User: Here are a SET domain-containing protein from a Candidatus Lokiarchaeota archaeon and an 83-residue minibinder designed against it. How does the binder sit?

Target: MPYKEIPYNKSSYNPIEEYAEVKTSDIHGLGLFAKRMIPKNTIWWHARPKDVLIVSKEQFLTLENSKRSTLIKNYIHSLLTYSYYERELDALIFCLDDSRYVNHSFTANSGAAKDETGFRAMALRDIQAGEEITEDYSKYTLCSWLTKYKEYFDPCCW

Starting design: MRFKKRSDDDDEDDPEIDDLLMEIMRLIHLILVIIEEKKEDGEDVDEIEDRLQDILDSAPSNDMDDLEIIAEELEEFLEELTD

In silico complex, binder last:
């Protein structure tokens, strides 16, 4: 990886543990819900090294070339389901923690913080206790080397 | 870009298998990081890549027992690479 230092959360604590819980969603399957009121501009998620995997283009293509393996097919499906693209790294950020359950809304209450990478999530307005936390998937940069997986990017399937 | 999780019917069927798959993905990733570091250092990684491919091709199913065997093979391989 070329080199900005990755802006990981260096504490043992990810705010998601205080602010959110996984529950059945009215949008899709499981979703992420506020356990307590989250004030506007609060960083409610900040990834530690253990919370994500950073998957480079080369790593992804190496896995894809092994596609005869059922295991690798399942890995690729999970990766495409639970990742987002980080332009500064030219890499997929595969979310391993409960943040992977954040569902889409065009009227989302959460979005990327002001930092240059997507390693923090911020409340865009007050999010009430019991309210589902959502993000607008259309506001994130598209990954140029995933165009053959366009069905994962189709808004009608979000 | 955050990808949308498709609504699959698997969420409730096999949570233990999902946890094991996440660990397997983590192990594969750690091996890929080592491969990348060795390439950056100018080392020949062909044998390491071939060995990884053989392990990944040997997984016949998503059955718990088969996945546990693959996880053990990946852990052993990772240990070899870090010795």
């Amino acid at each position: 990886m070329p080199y900005k230092e990755i802006p990981y959360n260096k504490s043992s604590y990810n705010p998601i543990e205080e602010y959110a819980e996984v529950k059945t969603s009215d949008i899709h399957g499981l979703g992420l819900f506020a356990k307590r009121m989250i004030p506007k501009n609060t960083i409610w998620w900040h990834a530690r090294p253990k919370d994500v995997l950073i998957v480079s283009k080369e790593q992804f293509l190496t896995l894809e070339n092994s596609k005869r393996s059922t295991l690798i097919k399942n890995y690729i499906h999970s990766l495409l389901t639970y990742s987002y693209y980080e332009r500064e790294l030219d890499a997929l950020i595969f979310c391993l923690d409960d943040s992977r359950y954040v569902n889409h809304s065009f009227t989302a209450n959460s979005g990327a913080a002001k930092d240059e990478t997507g390693f923090r999530a911020m409340a865009l307005r007050d999010i009430q206790a019991g309210e589902e936390i959502t993000e607008d998937y259309s506001k994130y940069t598209l990954c140029s080397w995933l165009t053959k997986y366009k069905e994962y990017f189709d808004p009608c399937c979000w | 870009m955050r990808f949308k999780k498709r609504s699959d019917d698997d969420d409730e069927d096999d949570p233990e298998i999902d946890d094991l798959l996440m660990e397997i993905m983590r192990l594969i990733h750690l091996i890929l990081v080592i491969i990348e570091e060795k390439k950056e250092d100018g080392e020949d990684v062909d044998e390491i890549e071939d060995r990884l491919q053989d392990i990944l091709d040997s997984a016949p199913s998503n059955d718990m027992d088969d996945l546990e065997i693959i996880a053990e093979e990946l852990e052993e391989f990772l240990e070899e690479l870090t010795d």

Reply: Its first helix lies across the target's L53, L63, L71, Y75 and F94. The second helix and following loop reach target residues from S66 to N74, while the N-terminal tail extends toward the target's Y137, F153 and W158. Every structure and binding effect here is computed, not measured.

User: The first candidate is K4F. The binder's K4 touches the target's H28, Y137 and W158 and hydrogen-bonds to N103. Characterise the effect on binding.

Reply: Predicted binding is essentially unaltered. The phenylalanine settles against the target's L80, T81, S83, Y152 and F153, perhaps trading one set of contacts for an equivalent one. The starting design remains the running best.

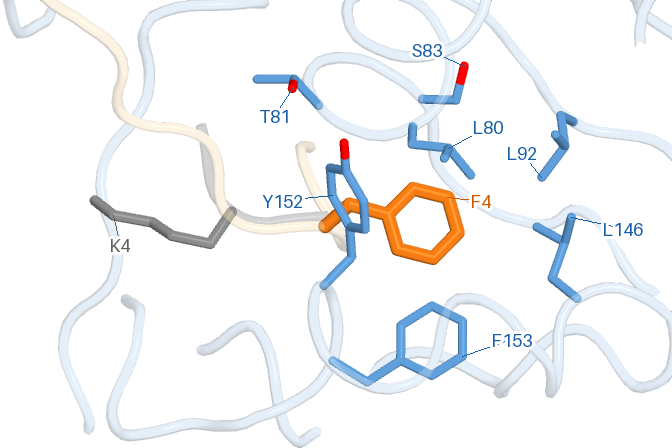
K4F near the target's L80, Y152 and F153, with the old side chain gray, the new one orange and target residues blue. Throughout, dashed lines are the polar contacts of just the one model drawn; a bond that most other predictions lack is treated as absent in the text.

User: What does K4D+S7A do to the strength of the complex? It replaces that same lysine, plus a serine that grazes the target's H28.

Reply: Nothing notable is predicted, so neither replacement stays. The aspartate keeps only the target's H28, which the alanine also brushes. Since even charge reversal is tolerated, the lysine probably contributes little.

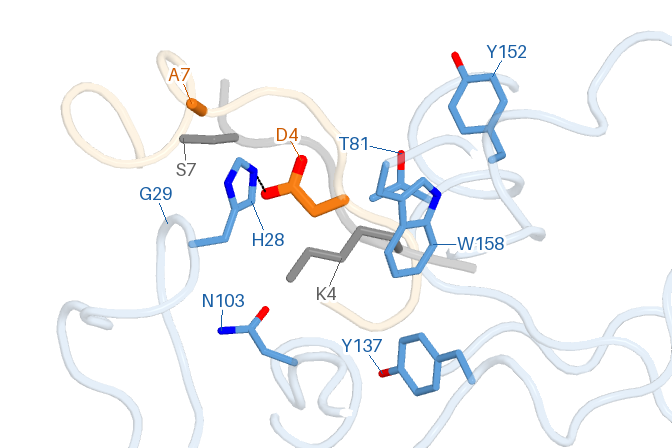
K4D+S7A with the target's H28, N103, Y137 and W158.

User: In the first helix, L21 and K39 only skim the target's L71 and E58, respectively. Does L21M+K39M favour binding or disfavour it?

Reply: Neither, the prediction suggests, and the running best stands. The binder's M21 lightly touches the target's N74 and Y75, while M39 finds no lasting partner. Both positions seem peripheral.

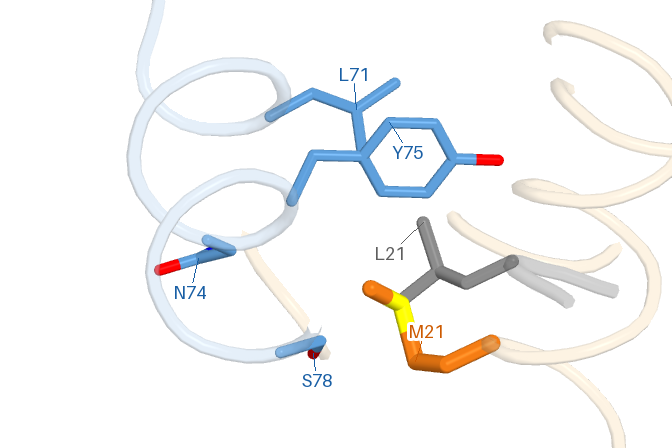
L21M beside the target's L71, N74, Y75 and S78.

User: The binder's F3 rests against the target's L80, S83, L92, L146 and F153. How would you characterise F3Y?

Reply: Modelled binding is about the same, so it is not kept. The tyrosine lies against the target's Y137, Y152, F153 and C157 and hydrogen-bonds to the Y152 backbone. The tail appears to have several comparable resting places.

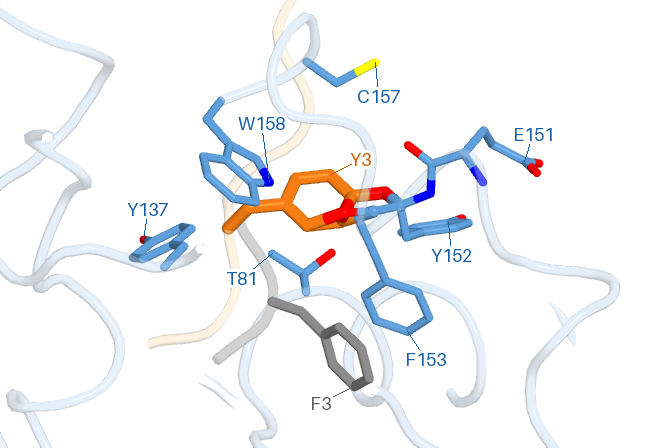
F3Y among the target's Y137, Y152, F153 and C157.

User: The binder's S7 grazes the target's H28, while E36 hydrogen-bonds to the target's S56 and Q59 near the like-charged E58. What does S7N+E36W do to the complex?

Reply: Its predicted strength hardly moves, and the running best holds. The asparagine makes a backbone hydrogen bond with the target's H28, and the tryptophan merely brushes E58. Relief from charge repulsion may offset the lost hydrogen bonds.

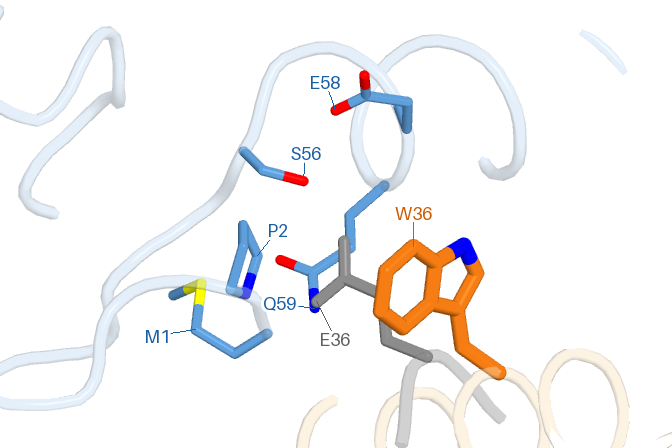
E36W near the target's S56, E58 and Q59.

User: Midway along the first helix, M25 lies against the target's Y75, S78 and F94. Does M25Y favour binding?

Reply: It favours binding strongly in the prediction and becomes the running best. The tyrosine keeps all three partners and adds a backbone hydrogen bond with the target's Y75. Nearby, the binder's R26 and H29 gain the target's L96 and V55, respectively. A broad, rigid ring probably fills this aromatic patch better than flexible methionine does.

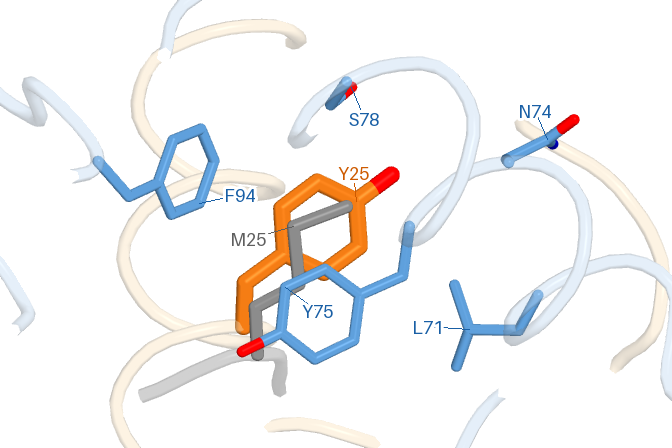
M25Y with the target's Y75, S78 and F94.

User: Characterise E36Q+S61P. The binder's E36 still hydrogen-bonds to the target's Q59 near E58, and S61, in the loop after the second helix, has no regular partner.

Reply: Predicted binding improves, and both replacements join the running best. The glutamine makes no lasting contact, while the proline nestles against the target's T70 and L71. Proline may stiffen the loop and add nonpolar contact, and glutamine removes a repulsion, but their contributions cannot be separated. The backbone hydrogen bond of the binder's Y25 disappears, so it seems dispensable.

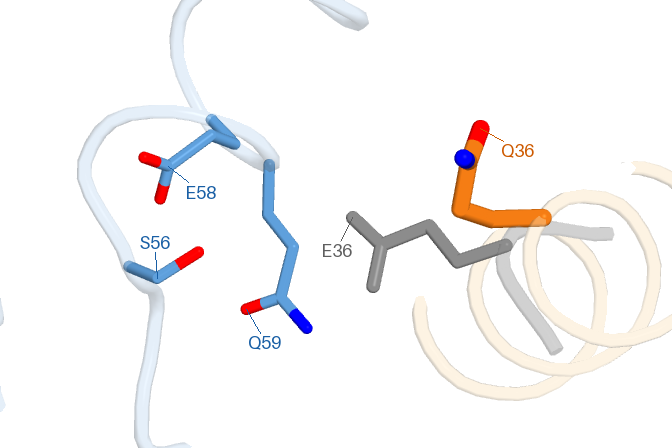
E36Q beside the target's S56, E58 and Q59.

User: The binder's M1 touches the target's L142 and F153, while E12 has no consistent contact. What does M1S+E12Q do to binding strength?

Reply: Little, by the prediction, so neither is adopted. The serine only skims a few target residues, including Y137 and F153, and the glutamine remains unengaged. The methionine's contacts appear expendable.

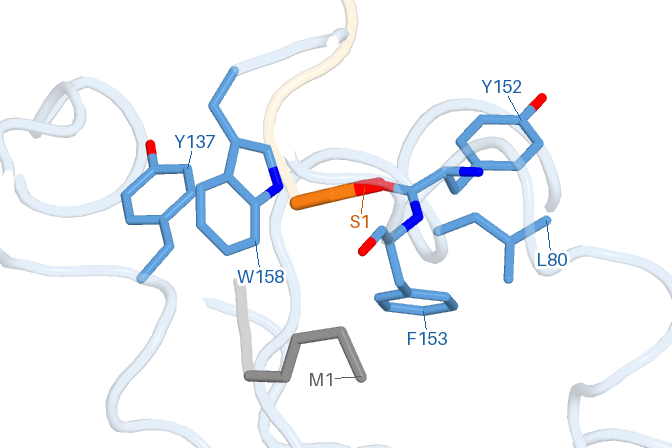
M1S near the target's L80, Y137 and F153, with the old binder laid onto the new pose.

User: Does M1G+F3H favour binding or disfavour it? Besides that methionine, it replaces F3, now against the target's L80, L92, L146, Y152 and F153.

Reply: Neither, as modelled, leaving the running best in place. The glycine has no stable partner, and the histidine moves to the target's Y137 and W158. Giving up two hydrophobic side chains so cheaply suggests the tail is no anchor.

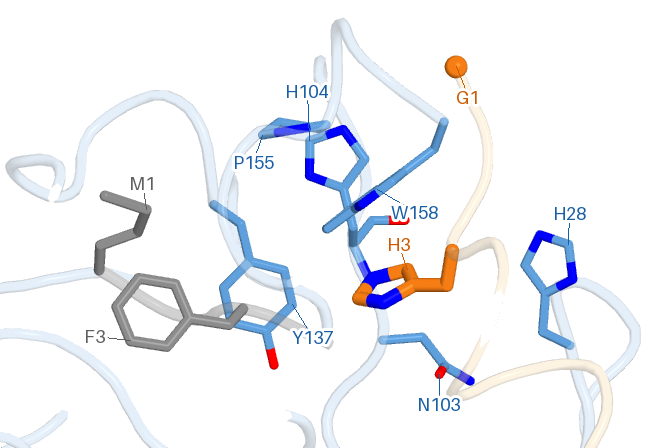
M1G+F3H near the target's H28, Y137 and W158, with the old binder laid onto the new pose.

User: Characterise M1S alone, again replacing the methionine that touches the target's L142 and F153.

Reply: Binding is expected to stay level, and the replacement is dropped. This time the serine hydrogen-bonds to the target's backbone at Y140 and T141. Its different placement in two candidates fits a mobile chain end.

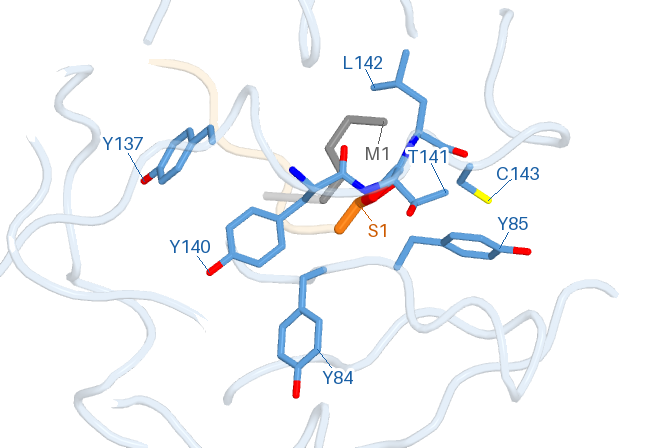
M1S beside the target's Y140, T141 and L142.

User: In the first helix, H29 contacts the target's L53 and V55. In the second, D57 grazes the target's S69. What does H29Q+D57E do to the complex?

Reply: It is predicted to strengthen it, and the pair enters the running best. The glutamine keeps both partners and also touches and hydrogen-bonds to the target's Y75. The glutamate only brushes the target's K67 and S69. Glutamine's flexible reach and polar tip offer a plausible explanation, though neither replacement is tested alone.

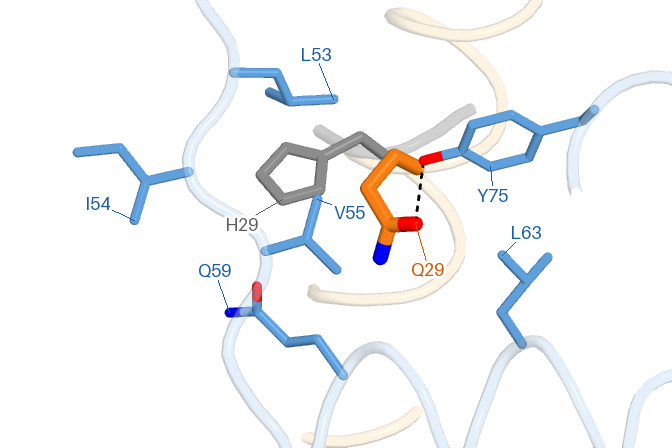
H29Q with the target's L53, V55 and Y75.

User: The binder's I35 has no persistent target contact, and its Q53, in the second helix, leans on the target's K67. Is I35V+Q53E favourable?

Reply: The prediction disfavours it, so it is set aside. The valine stays off the interface, while the glutamate hydrogen-bonds to the target's S66. Elsewhere, the binder's P15 and Y25 lose the target's L30 and N74, respectively. Valine's weaker helix preference could matter, but the contacts do not single out a cause.

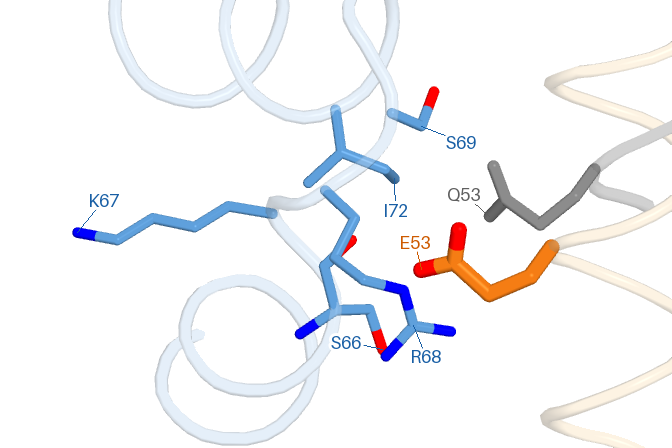
Q53E near the target's S66, K67 and S69.

User: Characterise K39R, at a first-helix position with no dependable target contact.

Reply: Computed binding is much the same, and the lysine stays. Arginine finds no partner either, as might be expected when the charge is conserved away from the interface.

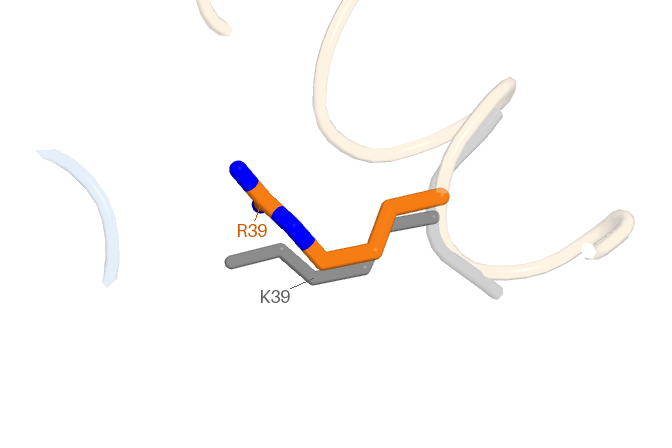
K39R, with no target residue close enough to be drawn.

User: The binder's R6 skims the target's H28 and H77, and its Q53 rests on the target's K67. What does R6E+Q53E do to the complex?

Reply: It weakens it in the prediction, and the running best is unchanged. The binder's E6 just brushes the target's H28, while E53 forms a salt bridge with the target's K67. Yet the binder repositions, and its D13 and P15 lose the target's L30, which may outweigh that bridge. Both candidates containing Q53E fare worse, making it suspect, although it never appears alone.

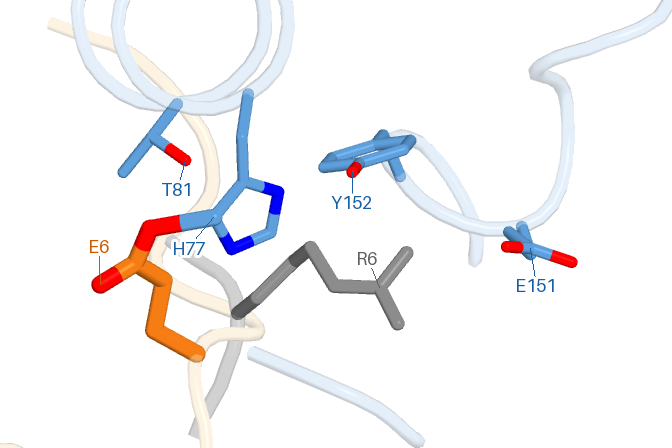
R6E near the target's H77, T81 and Y152.

User: In the tail, S7 currently has no regular partner, and D10 grazes the target's H28 and G29. Does S7L+D10I favour binding or disfavour it?

Reply: The pair is predicted to disfavour it and is not carried forward. The leucine reaches the target's N74, but the isoleucine finds nothing to hold. The binder settles differently, losing its D13 and P15 contacts with the target's L30 and the packing of its Q29 against the target's Y75. Hydrophobic side chains may draw this polar tail into a less useful arrangement.

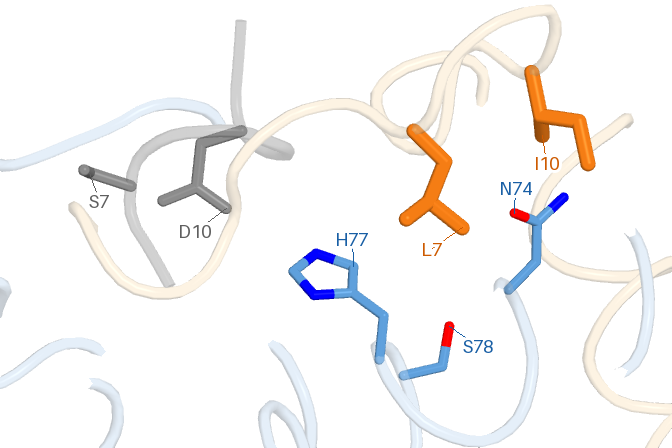
S7L+D10I near the target's N74, H77 and S78, with the old binder laid onto the new pose.

User: Which design is best overall?

Reply: The one carrying M25Y+H29Q+E36Q+D57E+S61P. Its predicted binding is far better than the starting design's, and its interface is modelled with confidence.

Final design: MRFKKRSDDDDEDDPEIDDLLMEIYRLIQLILVIIQEKKEDGEDVDEIEDRLQDILESAPPNDMDDLEIIAEELEEFLEELTD

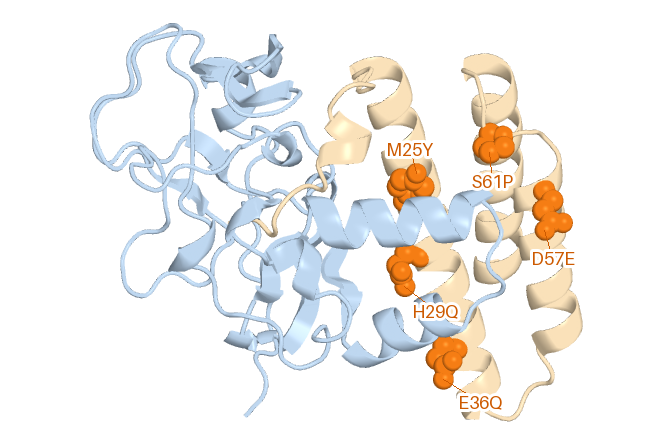
The whole final complex, with the target pale blue, the binder pale orange and side chains that differ from the start as orange spheres.

User: What does this target want from a binder?

Reply: Above all, the predictions favour an aromatic side chain, here tyrosine, at binder position 25, against the target's N74, Y75, S78 and F94. Nonpolar binder residues extend that interface: M22 meets the target's F94 and L96, I28 meets Y75, L32 meets L63, and I24 and L56 gather around L71.

With less certainty, because these replacements come in pairs, they favour glutamine at binder position 29 to hydrogen-bond with the target's Y75, proline at 61 against the target's T70 and L71, and uncharged glutamine at 36 near the target's E58. The glutamate at binder position 57 may simply be a passenger.

Binder positions 1, 3, 4 and 39 tolerate varied side chains without predicted gain. The predictions counsel against glutamate at binder position 53 and against making 7 and 10 hydrophobic together. They also favour keeping the binder's P15 against the target's L30, a contact lost in every candidate predicted to weaken binding.